The target is a DUF4440 domain-containing protein from Hyphomicrobiales.

Target sequence: MSLNKPDIDMFFALETSLHRPEIRASREVVSDLIADEFIEFGKFGRVYNKQITVEALAGETAQASASLPYVSDFSVRPLSDRVVLVTYKSIRTSADCQNNDETLRSSIWKLMAGRWQMIFHQGTPVPNQ

Starting antibody Fv, numbered sequentially along each chain: VH: EVQLVESGGGLVQPGGSLRLSCAASGFDINYFWMSWVRQAPGKGLEWVATIVPRSSKAYYLDSVKGRFTISRDSSKNTLYLQMNSLRAEDTAVYYCAPLGVIYVDYWGQGTLVTVSS VL: DIQMTQSPSSLSASVGDRVTITCKASQNIDYRLAWYQQKPGKAPKTLIYLATNLLTGVPSRFSGSGSGTDFTLTISSLQPEDFATYFCLQDYSFPWTFGQGTKVEIK

Here is the predicted structure of the unmutated complex.
């Protein structure tokens, strides 16, 4: 698989759409973006599957999702014709602007039945400095 | 190569209807926050509507709610804006572009809508 | 609704000048601001996303700064092709809103 700029832009769109409250609040859209086999290793050692993720996102308060993360170092690497590794850093500033939460993130997207779905996500917290 | 081509503009009387089309090539619009932006002659840019990726959920400028409908046909990779009950203040060049979450430089050339008696 | 106020509405400058355009949001929008350039009769062109990041191919004389409510677009050394109108856009919450624009004219 050879990636051009529109392909990279598409994976940026897919990944960052899940950060938006309008997407997170929709069980139907989140279920379309997340594969049935989805597993997440959260940054605090929790394990999530598709069902847990869909319900957790739909149950978020407006305040919990109001501060969108800043994304940097976004990278897309094809692993095969139908599988892509996405890596990036996410930065979320605390409500009082005193602390930045930095997390290194990875996702695996797989092309299934004509659409890309996330099959894996992992967050690795960056220690405070 | 990425292209966005708007069409369907024209002259219409107040109260009339038009359907704008935006044919996209080089990328799949279904993954993007496809939007309509308008610019009245000599004026600034005004956001009109956005459709949510992989969903029929849409958001609208207050002055067009109930009159305009944004939609897409994924099989044709085409975005639409159905404009009903047109008013003189809807006169503008209409652009389609992915905005918001996607920070890319994909813009069409625009299509002119003129609403006058 | 979030209002975006640009300053100045217009300015006159010479080639080589440092130009600063500000955009002020009526409430906190974190980093969710983009800058666009538009020349007469042309479609807008995306310059900057997430307040500070240049799109590929945008000249390095352009820079963006700010977060929260106060944002700045800077052109470090104005070139003849930079005479245009500049717009900011917030995409923090719907309805998404543009600033009213800043016209940069030749002096």
């Amino acid at each position: 698989m050879s990636l051009n700029k529109p392909d990279i832009d598409m994976f940026f769109a897919l990944e960052t759409s899940l950060h938006r409250p309008e997407i997170r609040a929709s069980r139907e859209v989140v279920s379309d973006l997340i594969a049935d086999e989805f597993i997440e290793f959260g940054k605090f050692g929790r394990v999530y599957n598709k069902q847990i993720t869909v319900e957790a996102l739909a149950g978020e308060t407006a305040q919990a999702s109001a501060s969108l993360p800043y994304v940097s170092d976004f990278s897309v690497r094809p692993l095969s014709d139908r599988v892509v590794l996405v890596t990036y850093k996410s930065i979320r500033t605390s409500a009082d602007c005193q602390n930045n939460d930095e997390t290194l993130r990875s996702s695996i997207w797989k092309l299934m039945a004509g659409r890309w779905q996330m099959i894996f996500h992992q967050g690795t917290p960056v220690p405070n400095q | 190569e990425v292209q966005l081509v708007e069409s369907g503009g024209g002259l219409v009387q107040p109260g009339g209807s038009l359907r704008l089309s935006c044919a996209a090539s080089g990328f799949d619009i279904n993954y993007f926050w496809m939007s309509w932006v308008r610019q009245a002659p000599g004026k600034g840019l005004e956001w009109v509507a956005t459709i949510v990726p992989r969903s029929s959920k849409a958001y609208y400028l207050d002055s067009v709610k109930g009159r305009f409908t944004i939609s897409r046909d994924s099989s044709k990779n085409t975005l639409y804006l159905q404009m009903n009950s047109l008013r003189a203040e809807d006169t503008a060049v209409y652009y389609c572009a992915p905005l918001g979450v996607i920070y890319v430089d994909y813009w069409g050339q625009g299509t002119l809508v003129t609403v006058s008696s | 609704d979030i209002q975006m106020t640009q300053s100045p509405s217009s300015l006159s400058a010479s080639v080589g000048d440092r130009v600063t355009i500000t955009c002020k949001a009526s409430q906190n929008i974190d980093y969710r601001l983009a800058w666009y350039q538009q020349k007469p009769g042309k479609a807008p062109k995306t310059l900057i996303y997430l307040a500070t990041n240049l799109l590929t191919g945008v000249p390095s004389r352009f820079s963006g700064s700010g977060s929260g409510t106060d944002f700045t677009l800077t052109i470090s050394s104005l070139q003849p092709e930079d005479f245009a109108t500049y717009f900011c856009l917030q995409d923090y919450s719907f309805p998404w809103t543009f600033g009213q624009g800043t016209k940069v004219e030749i002096k």

Every structure and outcome here is computed, not measured.

How do heavy-chain Y59H and light-chain Y92N fare together against the starting design?

Prediction: Far worse, and neither is kept. Heavy-chain Tyr59 in CDR-H2 rests against target Glu22, and light-chain Tyr92 in CDR-L3 hydrogen-bonds to the backbone of target Ala66. The variant cannot be placed reliably on the target, so its contacts are unknown, and neither change can be blamed alone.

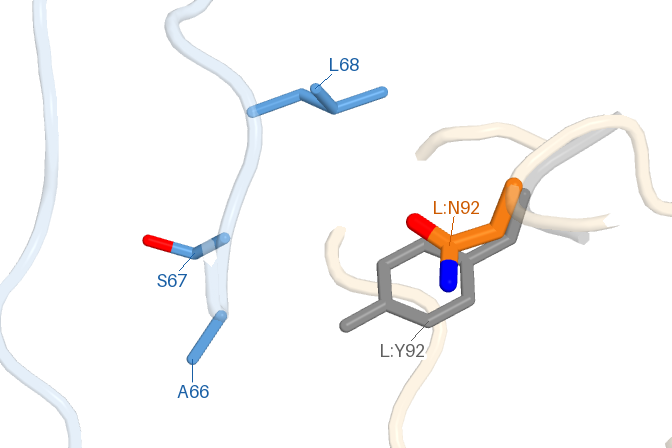
Light-chain Y92N near target Ala66, Ser67 and Leu68, with the old side chain gray, the new one orange and target residues blue. Dashes in these pictures mark polar contacts in a single prediction; the text counts only contacts that most of the models share.

Is heavy-chain Y103M better, worse or a tie?

Prediction: Better, and it is carried forward. In CDR-H3, methionine preserves tyrosine's contact with target Phe12 and adds a backbone hydrogen bond to target Lys5, although heavy-chain Ile102 leaves target Ala13. The flexible side chain may let the loop settle more comfortably against this helix.

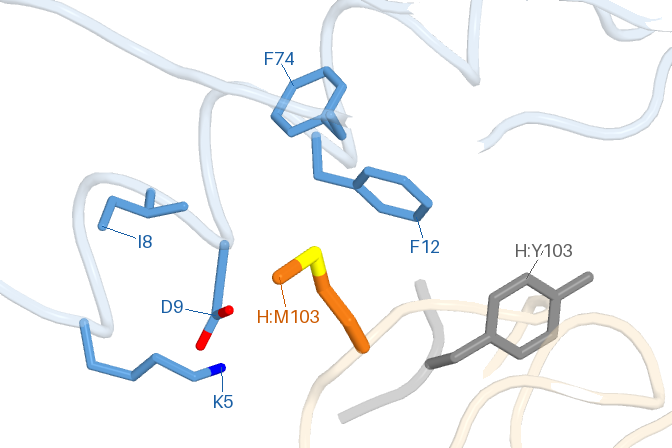
Heavy-chain Y103M near target Lys5, Asp9 and Phe12.

What does light-chain R32Q do to the bound state?

Prediction: It destabilises it, and the change is dropped. In CDR-L1, glutamine removes a positive charge near target Arg20, still touches target Leu68 and hydrogen-bonds to its backbone. However, light-chain Asp30 and Tyr92 lose backbone partners at target Leu68 and Ala66, which may outweigh the gains in this setting.

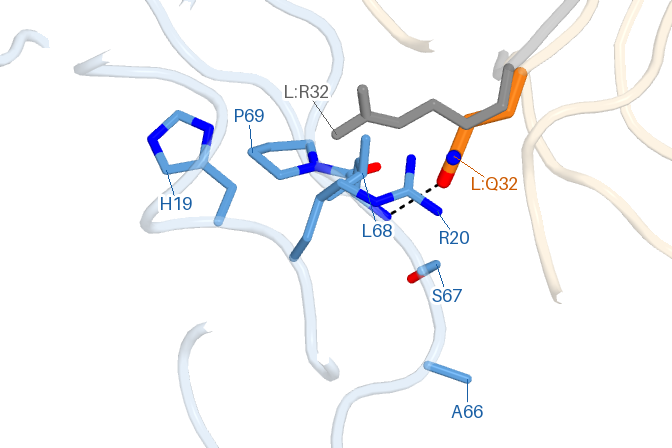
Light-chain R32Q near target Arg20, Ala66 and Leu68.

How does binding shift, if at all, with heavy-chain R54T?

Prediction: It hardly shifts, so arginine stays. In CDR-H2, Arg54 forms a salt bridge with target Asp32 but also lies against the like-charged target Arg115. Threonine only grazes target Val29, Asp32 and Leu33, while heavy-chain Tyr31 gains contact with target Trp116. Losing an attraction and a repulsion together may roughly cancel out.

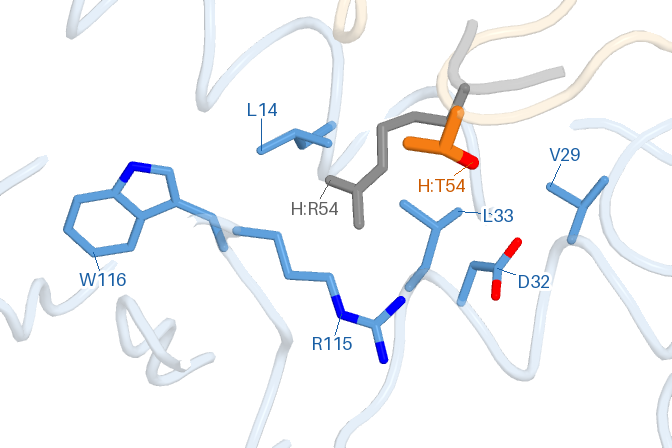
Heavy-chain R54T near target Asp32, Leu33 and Arg115.

In what direction do heavy-chain N30R and V52I move binding?

Prediction: Upward, and both join the best design so far. In CDR-H1, Asn30 has no lasting contact, whereas the longer arginine hydrogen-bonds to the backbone of target Gly114. In CDR-H2, Val52 brushes target Ile23, and isoleucine brushes Glu22 as well. The new bond is a plausible cause, but this step cannot separate the changes.

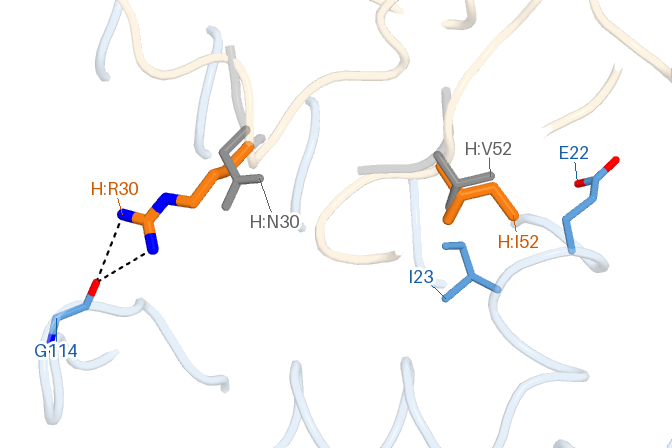
Heavy-chain N30R and V52I with target Glu22, Ile23 and Gly114.

Do heavy-chain V104S and light-chain R32Q tend to improve or spoil binding?

Prediction: They improve it, and both are kept. In CDR-H3, serine touches target Asp9 as valine does, but offers that acid a smaller, polar neighbour. Light-chain Gln32 again removes the repulsion from target Arg20 and bonds to the Leu68 backbone. Heavy-chain Tyr31 and light-chain Asn53 gain bonds to the backbones of target Trp116 and Val71, respectively. Since R32Q alone does worse in an earlier design, its value seems to depend on the surrounding changes.

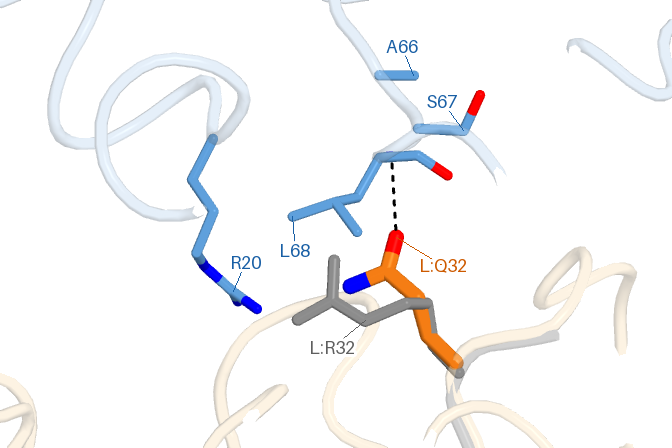
Light-chain R32Q near target Arg20, Ser67 and Leu68.

How do heavy-chain M103Y and light-chain Q32L fare against the best design so far?

Prediction: Worse, so both are discarded. Heavy-chain Tyr103 still meets target Phe12 but lacks methionine's Asp9 contact and backbone bond to Lys5. Light-chain Leu32 still touches target Leu68, but its nonpolar side chain cannot supply glutamine's hydrogen bond. Either loss could matter, and the first agrees with the earlier preference for methionine.

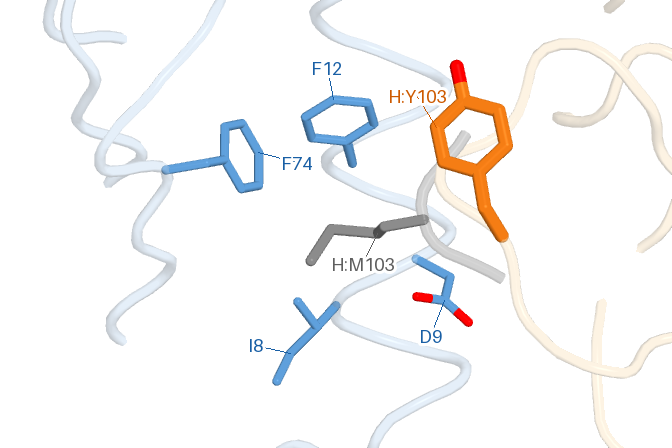
Heavy-chain M103Y near target Ile8, Asp9 and Phe12.

Is heavy-chain S104H better, worse or a tie?

Prediction: Worse, and serine stays. Where serine simply touches target Asp9, histidine hydrogen-bonds to it and also reaches target Lys5. Yet heavy-chain Val101 and Met103 lose their backbone bonds to target Thr16 and Lys5. The larger ring probably buys local contacts by disturbing the rest of CDR-H3.

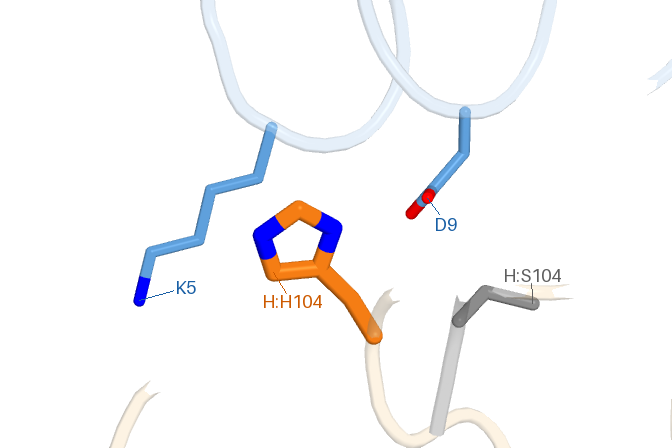
Heavy-chain S104H near target Lys5 and Asp9.

What does light-chain D30L do to the bound state?

Prediction: It destabilises it greatly, and aspartate is retained. This CDR-L1 change trades a hydrogen bond to target Ser67 for nonpolar contact with target Leu68. Light-chain Asn53 also loses its bond to target Val71. This target loop appears to need a polar partner here.

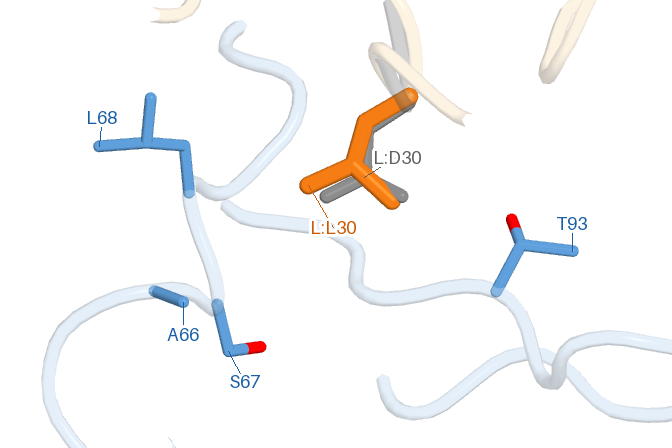
Light-chain D30L near target Ser67 and Leu68.

How does binding shift with heavy-chain S104K and light-chain T56N?

Prediction: Sharply downward, so neither is kept. Heavy-chain Lys104 touches target Asp9, as serine does, but forms no salt bridge. In CDR-L2, asparagine gives up threonine's faint contact with target Lys5. Heavy-chain Val101 again loses its bond to target Thr16. Crowding at position 104 would fit the histidine result, though T56N may contribute.

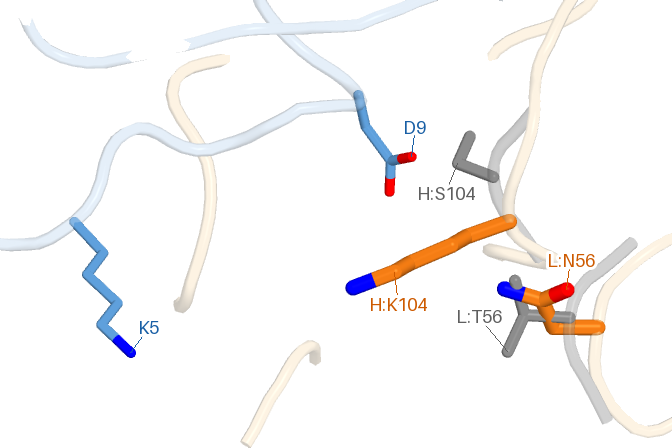
Heavy-chain S104K and light-chain T56N with target Lys5 and Asp9.

In what direction does heavy-chain Y106T move binding?

Prediction: Steeply downward, and tyrosine stays. At the end of CDR-H3, Tyr106 hydrogen-bonds to target Asp9. Threonine also carries a hydroxyl but makes no stable contact, probably because it is too short. The bond from heavy-chain Val101 to target Thr16 disappears too.

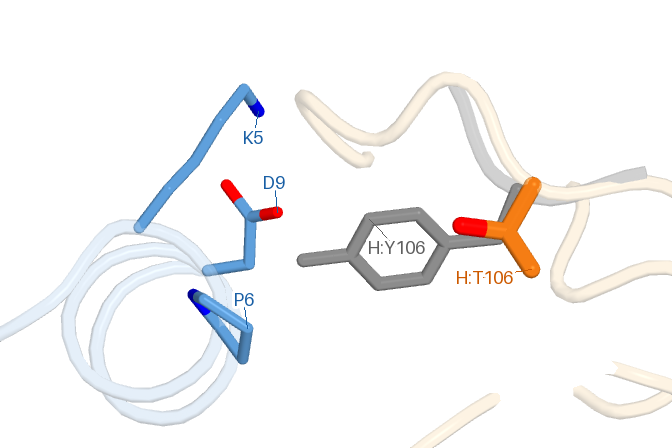
Heavy-chain Y106T near target Lys5, Pro6 and Asp9.

Does light-chain Y31W tend to improve or spoil binding?

Prediction: It seems to do neither, and is not adopted. Both rings lie against target Tyr70 from CDR-L1. Either aromatic apparently serves, and tryptophan's extra surface finds no new partner.

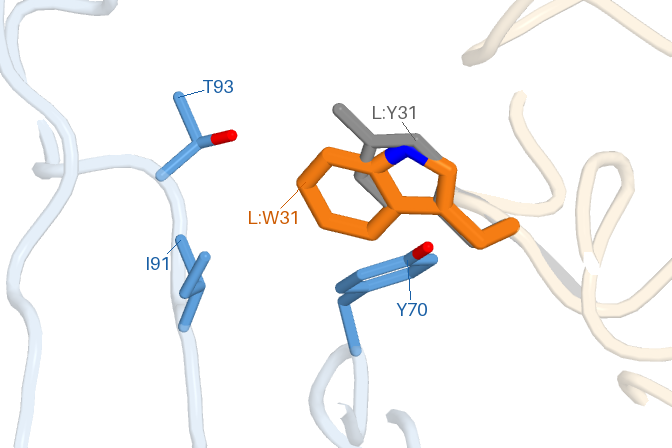
Light-chain Y31W near target Tyr70, Ile91 and Thr93.

How does heavy-chain Y106V fare against the best design so far?

Prediction: Far worse, so it is dropped. Valine loses tyrosine's bond to target Asp9 and has no lasting contact of its own. Heavy-chain Ser104 picks up a bond to Asp9, but heavy-chain Val101 loses target Thr16. Short side chains, polar or not, seem unable to replace tyrosine's reach.

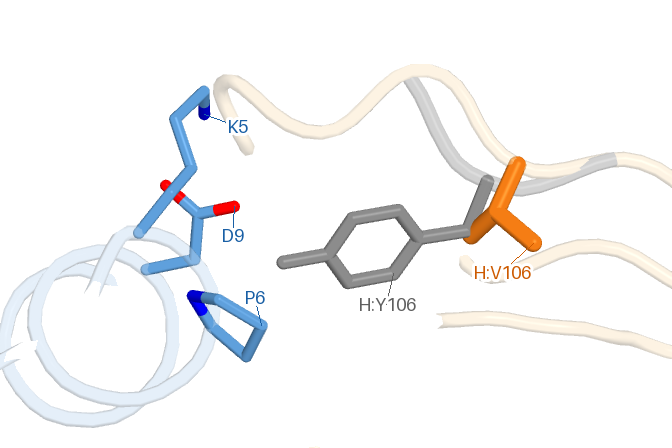
Heavy-chain Y106V near target Lys5, Pro6 and Asp9.

Is light-chain Y92F better, worse or a tie?

Prediction: A tie, and tyrosine stays. By now Tyr92 lies against target Ala66 and Ser67 without its original hydrogen bond, and phenylalanine does the same. The hydroxyl appears dispensable in this design.

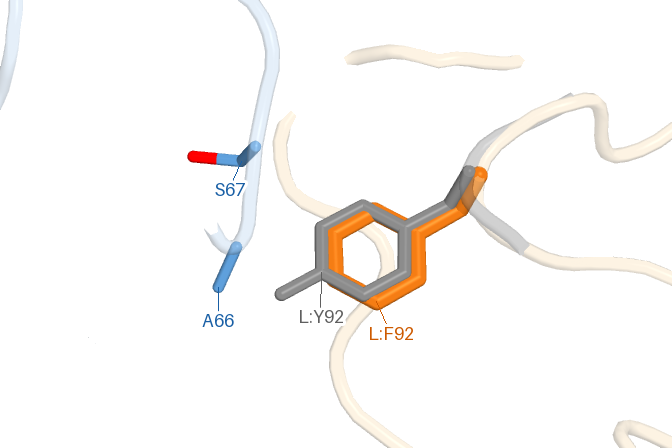
Light-chain Y92F near target Ala66 and Ser67.

The best design overall carries heavy-chain N30R, V52I, Y103M and V104S with light-chain R32Q. It is predicted to bind far better than the start, with a confidently modelled interface.

Final sequence: VH: EVQLVESGGGLVQPGGSLRLSCAASGFDIRYFWMSWVRQAPGKGLEWVATIIPRSSKAYYLDSVKGRFTISRDSSKNTLYLQMNSLRAEDTAVYYCAPLGVIMSDYWGQGTLVTVSS VL: DIQMTQSPSSLSASVGDRVTITCKASQNIDYQLAWYQQKPGKAPKTLIYLATNLLTGVPSRFSGSGSGTDFTLTISSLQPEDFATYFCLQDYSFPWTFGQGTKVEIK

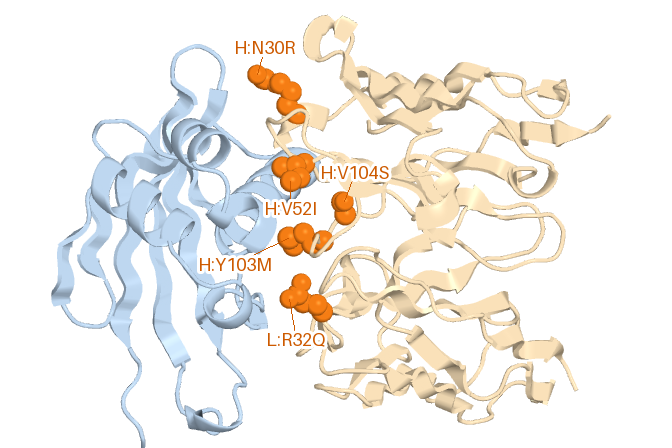
The final complex, with the target pale blue, the binder pale orange and side chains that differ from the start as orange spheres.

Along the target helix bearing Lys5, Asp9, Phe12 and Thr16, the predictions favor heavy-chain tyrosine at 106 to reach Asp9, flexible methionine at 103 and a small residue such as serine at 104. Backbone bonds from heavy-chain Val101 and Met103 appear worth preserving. Along target residues 66 to 71, they favor light-chain aspartate at 30 and aromatics at 31 and 92, with glutamine at 32 supported only alongside the other retained changes.

Heavy-chain Arg30 and Ile52 are favored as a pair, while position 54 accepts arginine or threonine. Heavy-chain Tyr31, Phe32 and Trp33 cover the target from Asp9 to Ile23, and light-chain Asp91 pairs with target Arg20, though these positions are untested.

The predictions argue against short side chains at heavy-chain 106, bulky ones at heavy-chain 104, leucine at light-chain 30, and heavy-chain Y59H combined with light-chain Y92N. New local contacts seem a poor bargain when they cost established hydrogen bonds nearby.